Reading a minibinder interface, swap by swap

The target is a histidine kinase/HSP90-like ATPase domain-containing protein from Rhodocyclales.

Target sequence: MTPIPVLPTALPLAQPPLLSLNVRTLADAAAAAHRAAALCAEPARAQAGLHELLVNGIEHGNLGIDHALKAELLGKGEWEAEVARRLALPALAGRRVRVSVWRLPEGWCFEVGDDGEGFDWQPWLGVAPQRAAAPNGRGIALAGGLYFDELSFVAPGNRVRALLREAAMGAPATGG

Starting minibinder: MEERKLLEEIGLFRIYRFGDEIELTMPNISNFSSEELEQAFKDLIIAAKLQEKHIKELEEELKQ

Backbone model:
């Protein structure tokens, strides 16, 4: 097994985030991803990753729609209607996904949390492989693996934490 | 700033304690093949089953 570089171990999560947004609907997920990513030097990459995390928090977390059910609904042309129906259910209508942003010395820390079922540390291994078990599919592992430098599944609670490094000391010096 | 304490390394994954939290952490995977990722998740599942067994053994010990 090849050692994997460890990113910074110190996190400023006891301090208030620079930005904290609550979203409920898929329509708001793109706007929230855009606003949070706008803080970064490379917003497009962060925006894509945050959008994936927010969508997963809404679909899988708050609404309980796994990958198999989503594929079925899309195949039947029923996806948008089923999402709207679940968002209106009294048991789910109060659920939100929160994205929070902190500045790190070498980049950014994002946290995306949902109001779905609680997560204890033993079952999270079973949940985490399922959420990340599609290496060539659409899943939270691809969002973490392709867009961020580190992705963490956090227990207790339903939170995913993403670290994004920025280039050191800004842009290279300009030539004359 | 509060530091994460490394508890275990399982292939490309790390398990950290951060205050009252447990984190399962993975790196950027853009340079890993599909086969490497599949094996890494299999190793993670094996480690999870062993840790579940260990927790159950400790719980049985505490019932005495």
């Amino acid at each position: 097994m090849t050692p994997i570089p460890v990113l910074p171990t110190a996190l400023p999560l006891a301090q208030p985030p620079l930005l904290s947004l609550n979203v409920r609907t898929l329509a708001d997920a793109a706007a929230a991803a855009h606003r949070a990513a706008a803080l970064c030097a490379e917003p497009a990459r962060a925006q894509a990753g945050l959008h994936e995390l927010l969508v997963n928090g809404i679909e899988h977390g708050n609404l309980g729609i796994d990958h198999a059910l989503k594929a079925e609904l899309l195949g039947k042309g029923e996806w948008e209607a089923e999402v709207a129906r679940r968002l209106a259910l009294p048991a789910l209508a109060g659920r939100r996904v929160r994205v929070s942003v902190w500045r790190l010395p070498e980049g950014w820390c994002f946290e995306v949390g949902d109001d779905g079922e609680g997560f204890d540390w033993q079952p999270w291994l079973g949940v985490a492989p399922q959420r990340a078990a599609a290496p060539n599919g659409r899943g939270i592992a691809l969002a973490g693996g392709l867009y961020f430098d580190e992705l963490s599944f956090v227990a207790p609670g339903n939170r995913v934490r993403a670290l994004l490094r920025e280039a050191a000391m800004g842009a290279p010096a300009t030539g004359g | 700033m509060e530091e994460r304490k490394l508890l275990e390394e399982i292939g490309l994954f790390r398990i950290y304690r951060f205050g009252d939290e447990i984190e399962l952490t993975m790196p950027n995977i853009s340079n890993f093949s599909s086969e490497e990722l599949e094996q890494a998740f299999k190793d993670l599942i094996i480690a999870a089953k062993l840790q579940e067994k260990h927790i159950k053994e400790l719980e049985e010990e505490l019932k005495q």

All structures here are computer models of the binder with its target, and all binding outcomes are predictions drawn from them, not measurements.

Step 1. Is the binder predicted to lose affinity with R14W, E21V and I22L?

Result: Yes, a great deal, so the starting design stays. In that design, binder R14 rests on target I4, E21 forms salt bridges with target R159 and R161, and I22 touches target W124 while hydrogen-bonding through its backbone to A155. Valine cannot form those salt bridges, but the variant has no reliable pose to reveal which swap matters.

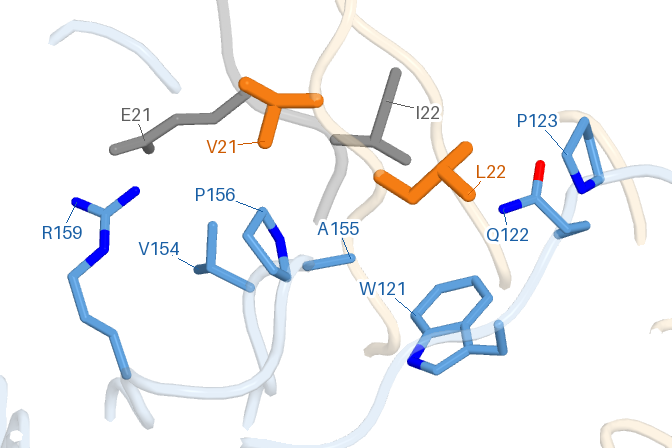
Binder I22L and E21V near target V154, A155 and R159, with old side chains gray, new ones orange and target residues blue. Each close-up shows one of several predicted models, with close polar atoms joined by dashes; the discussion ignores those that don't recur across predictions.

Step 2. True or false: R14E, I22V and A48V would boost predicted affinity.

Result: False; it drops sharply. Besides reversing a charge and shortening a strand residue, these swaps enlarge the binder's helix residue A48, which lies against target L125. Crowding is possible, but the model cannot place this variant with confidence.

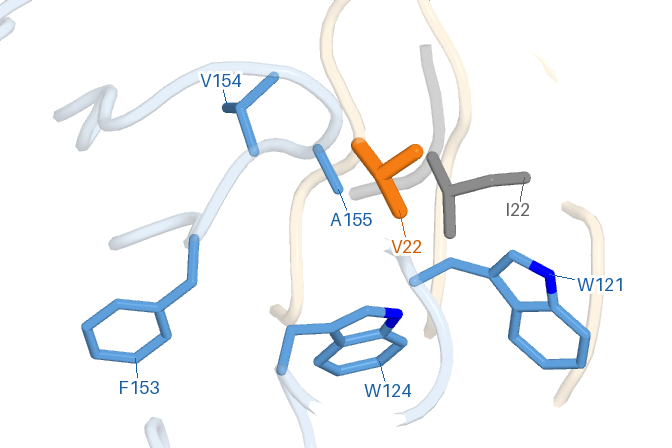
I22V, overlaid on the earlier pose, near target W124 and A155.

Step 3. What's the predicted binding verdict on R4Y with T25I?

Result: Unfavorable: much weaker binding. Binder R4 has a salt bridge to target E150, and T25 hydrogen-bonds to target S152. Neither new side chain can reproduce its predecessor's bond, though without a dependable pose the cause stays open.

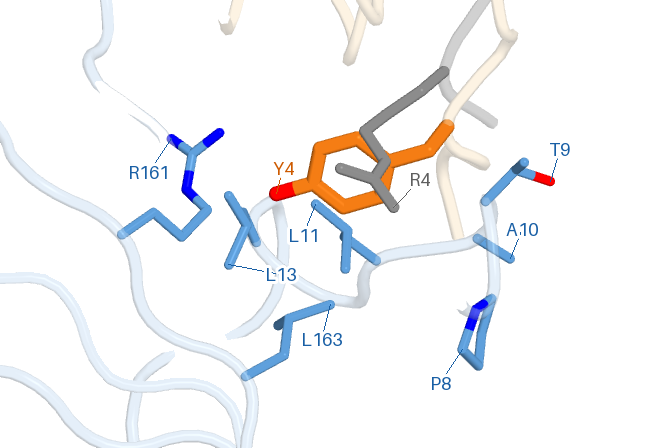
R4Y, overlaid on the earlier pose, near target P8, T9 and L11.

Step 4. How does a variant with E3D, E21Y, L24S and F41I fare against the best design so far?

Result: It fares worse in the prediction. Binder Y21 trades salt bridges for packing on target P156, while position 3 has little contact either way. Binder S24 keeps its backbone bond to target F153 but stops packing on it, and I41 loses the phenylalanine's contact with target A132. The pose shifts, and the lost hydrophobic packing may be the cost.

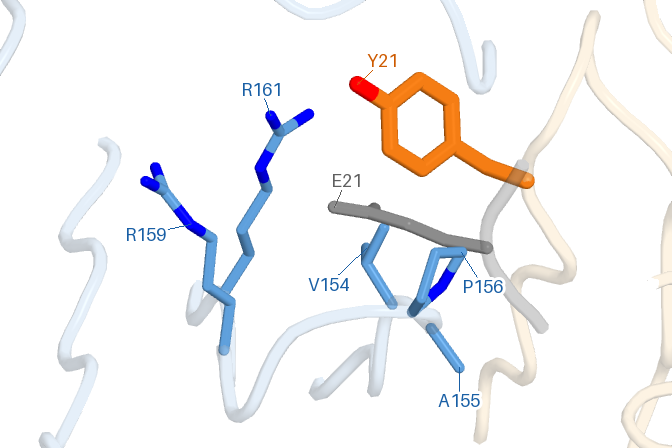
E21Y beside target V154, P156 and R159.

Step 5. Is the variant with E21Y, S30A and I45D predicted to be better, worse or tied?

Result: Better, and all three swaps carry forward. Binder Y21 packs on target V154 and R159, the loop residue A30 settles on target L146, and D45 only grazes target L125. As the pose shifts, binder M26 and Q51 reach target F153, while R4 loses its salt bridge. Since E21Y also appears in step 4, its company evidently matters.

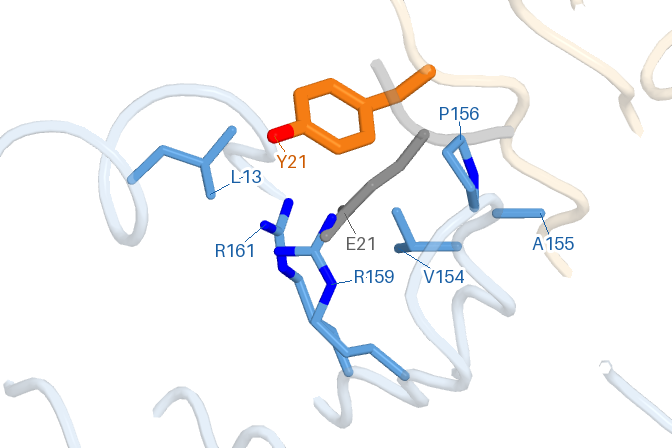
E21Y beside target V154, R159 and R161.

Step 6. Do L24V, N28V and E52M reduce predicted affinity?

Result: Yes, it seems to fall steeply, and no trustworthy pose emerges. In the best design so far, binder L24 packs on target W121 and F153, N28 hydrogen-bonds to the target backbone at G145, F148 and D149, and E52 hardly touches the target. Valine has less reach than leucine and lacks asparagine's amide, so either loss could contribute.

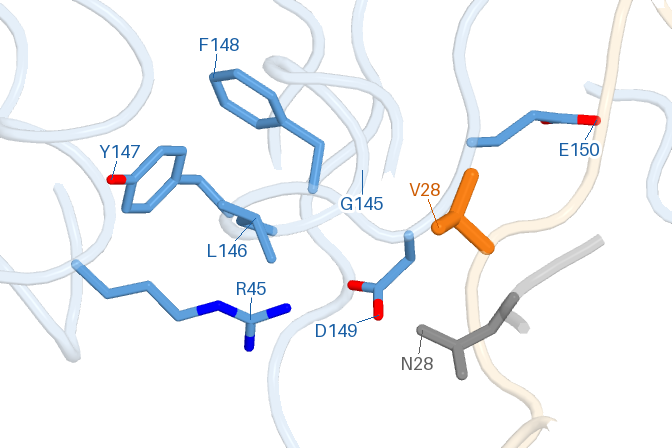
N28V near target G145, F148 and D149.

Step 7. Does the binder lose modelled affinity with E23D, I29Q, L44F and L58N?

Result: Yes, by a wide margin. Beforehand, binder E23 forms a salt bridge with target R161, I29 lies on target L142, G145 and L146, and L44 and L58 only brush the target. A shorter acid or a polar group on that oily patch might hurt, but the pose is too uncertain to tell.

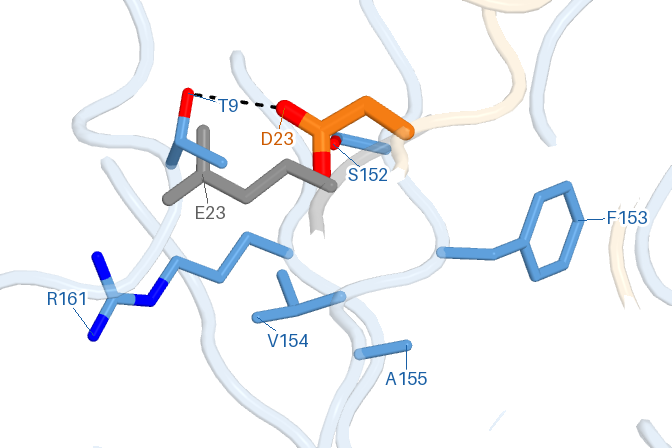
E23D near target S152, V154 and R161.

Step 8. True or false: R14Y with L24F would raise predicted affinity.

Result: False; it goes down. Binder Y14 finds target P3, where the arginine now has no lasting contact, and F24 keeps the leucine's partners. However, binder M26 and Q51 lose their contacts with target F153, perhaps because the larger ring at 24 disturbs its neighbors.

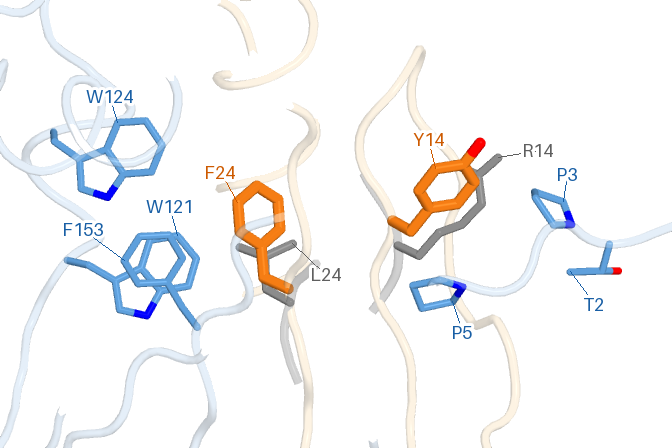
L24F and R14Y with target P3, W121 and F153.

Step 9. What verdict do the predictions give on R4K, D20P, I29E and F41W?

Result: Unfavorable: far weaker binding, with no reliable pose. Before the swaps, binder R4 bonds to the backbone of target L7, D20 is peripheral, and I29 and F41 both pack on target L142. A charge and a bulkier ring beside that leucine are plausible culprits, though neither is tested alone.

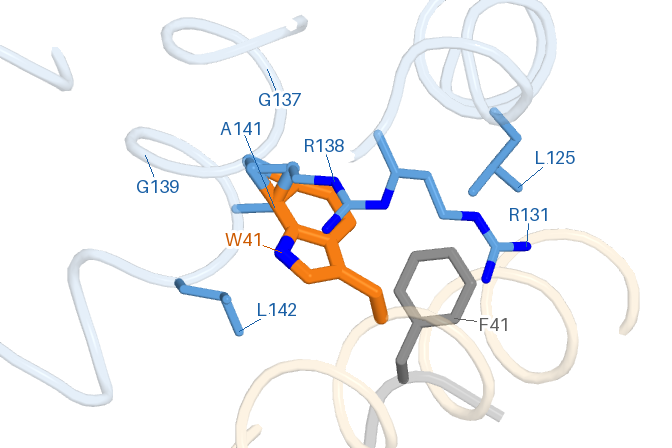
F41W near target L125, A141 and L142.

Step 10. How does R4F with M26L compare with the best design so far?

Result: It is predicted to fare much worse. Binder F4 packs on target P8 but loses the bond to L7. Binder L26 keeps target A141, L151 and F153 but no longer reaches L142. The pose shifts, and binder N28 loses its backbone bond to target D149. Methionine's long, flexible chain may fit this site better than branched leucine.

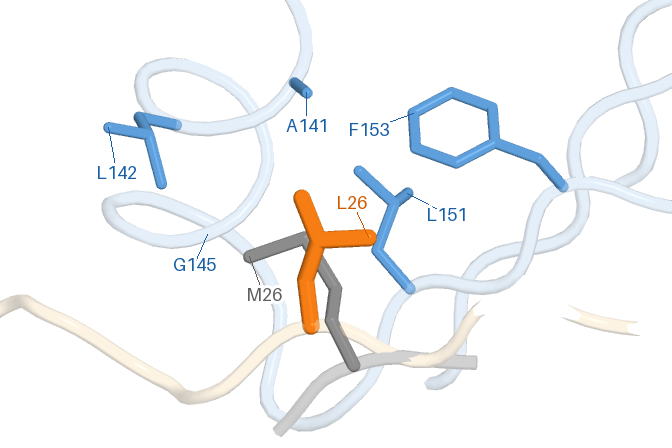
M26L among target A141, L142, L151 and F153.

Step 11. Tag the prediction for L12Q, L24F, I29W and F41T: better, worse or tie?

Result: Worse. The pose moves, and binder W29 reaches target P129 and A141 but gives up L142, L146 and the backbone bond to G145. Binder T41 also leaves target L142, F24 keeps F153 but loses W121, and position 12 stays out of steady contact. Uncovering the target's leucines probably contributes.

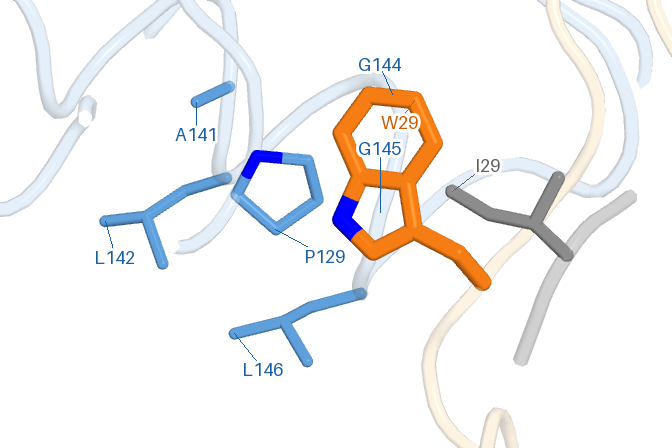
I29W near target P129, A141 and G145.

Step 12. Do R14F, F18L and M26K lower the binder's predicted affinity?

Result: Yes, apparently by a lot. Binder R14 and F18 have no steady target contact, whereas M26 nestles among target A141, L142, L151 and F153. Burying a charged lysine there is the likeliest problem, although there is no credible pose to confirm it.

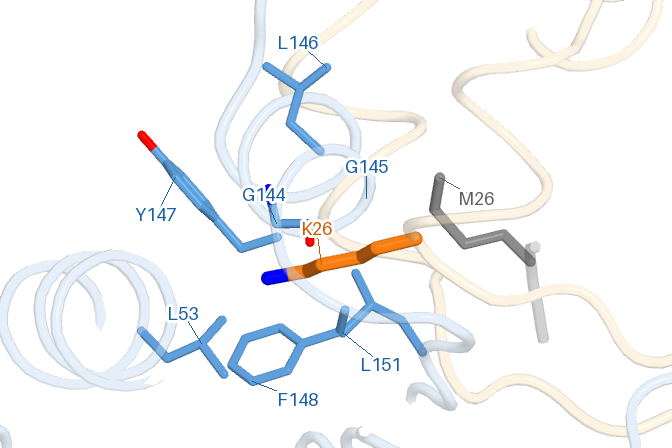
M26K, overlaid on the earlier pose, near target G145, F148 and L151.

Step 13. Is affinity predicted to be lost with R4Y and E52Y?

Result: No, it is gained, and both swaps are kept. Where the arginine only bonded to target L7, binder Y4 lies along target L7 to A10 and hydrogen-bonds to the backbone there. On the binder's helix, Y52 replaces a barely engaged glutamate and packs on target F119. Both rings add packing surface, so either may help. Unlike in step 3, R4Y has no salt bridge to sacrifice and comes without T25I.

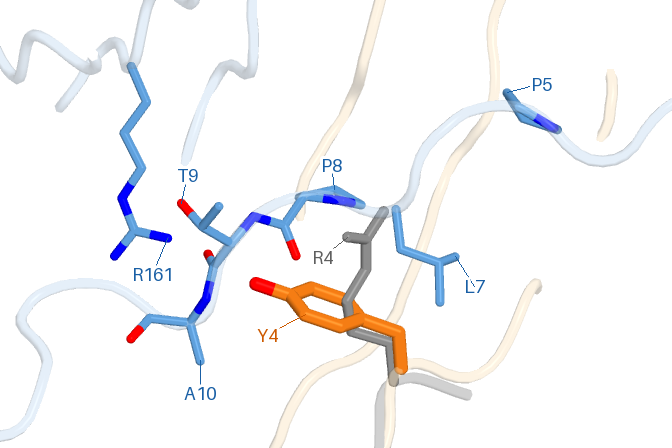
R4Y along target L7, P8, T9 and A10.

Step 14. True or false: F18H, D20K, T25V and I55V would strengthen modelled binding.

Result: True, it goes up, and all four swaps carry forward. Binder F18 had come to rest on target A10; H18 instead packs on L11 and hydrogen-bonds to the backbone of P8 and L11, which a phenyl ring cannot do. Binder V25 adds target P5 to its contacts, V55 adds target F119, and K20 remains marginal. The gain may come from a closer fit around the target's proline-rich N-terminal stretch.

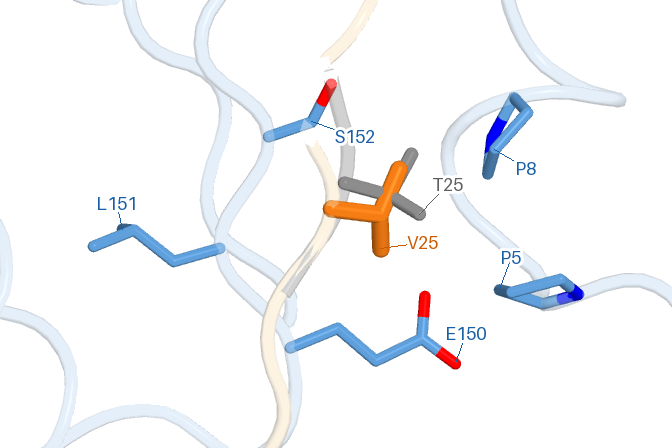
T25V beside target P5, P8 and S152.

Step 15. What's the predicted verdict on Y4R, P27L and A30M?

Result: Unfavorable: much weaker binding. Binder Y4, by now packed on target I4 and P8, gives way to an arginine that contacts L7 and T9. Binder M30 loses alanine's packing on target L146, and position 27 stays at the fringe. Binder Y16 also loses target P8, and Y52 and V55 lose F119, suggesting a widely loosened fit.

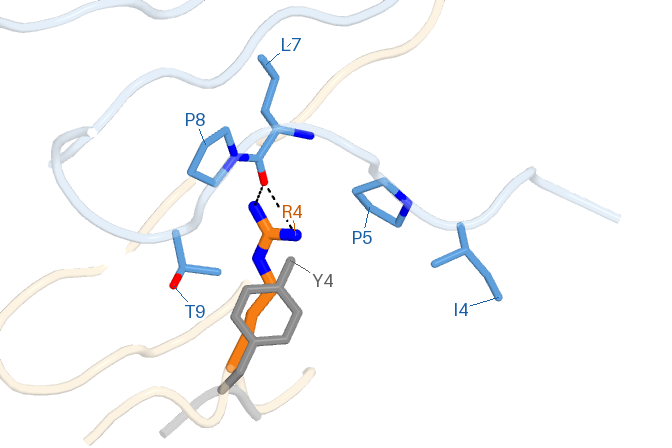
Y4R near target I4, L7, P8 and T9.

Step 16. How does I22H with I29F fare against the best design so far?

Result: It fares worse in the prediction. Binder H22 keeps the backbone bond to target A155, and F29 keeps target L142 and G145. Neighboring binder A30 slips off target L146, but with small gains elsewhere, the contacts do not clearly explain the decline.

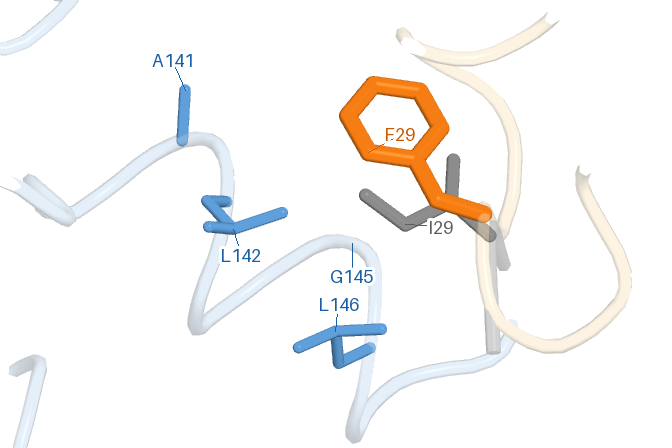
I29F beside target L142, G145 and L146.

The best design overall comes from step 14. It has a confidently modelled interface and is predicted to bind far better than the start, carrying R4Y, F18H, D20K, E21Y, T25V, S30A, I45D, E52Y and I55V.

Final sequence: MEEYKLLEEIGLFRIYRHGKYIELVMPNIANFSSEELEQAFKDLDIAAKLQYKHVKELEEELKQ

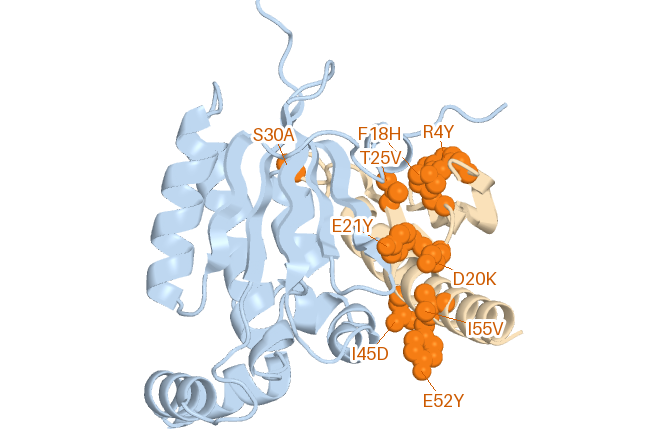
The whole final complex, with the target pale blue, the binder pale orange and side chains changed from the start as orange spheres.

What does this target want? The predictions favor a binder strand whose positions 22, 24 and 26 pair by backbone bonds with target A155, F153 and L151. They favor keeping binder I22, hydrophobic L24 against target F153, flexible M26 in the nonpolar site, and polar N28 against the target backbone. Next come a medium aliphatic residue at 29 and phenylalanine at 41 for target L142, and a small alanine at 30 for target L146.

Around that core, the predictions favor binder Y4, Y16, hydrogen-bonding H18 and compact V25 along the target's N-terminal stretch, Y21 on target V154 and R159, and Y52 and V55 on target F119. They disfavor charged or polar side chains at binder 26 and 29, larger rings at 24 and 29, and shrinking 24 or 41. Because every swap comes in a group, these preferences are inferences from combinations.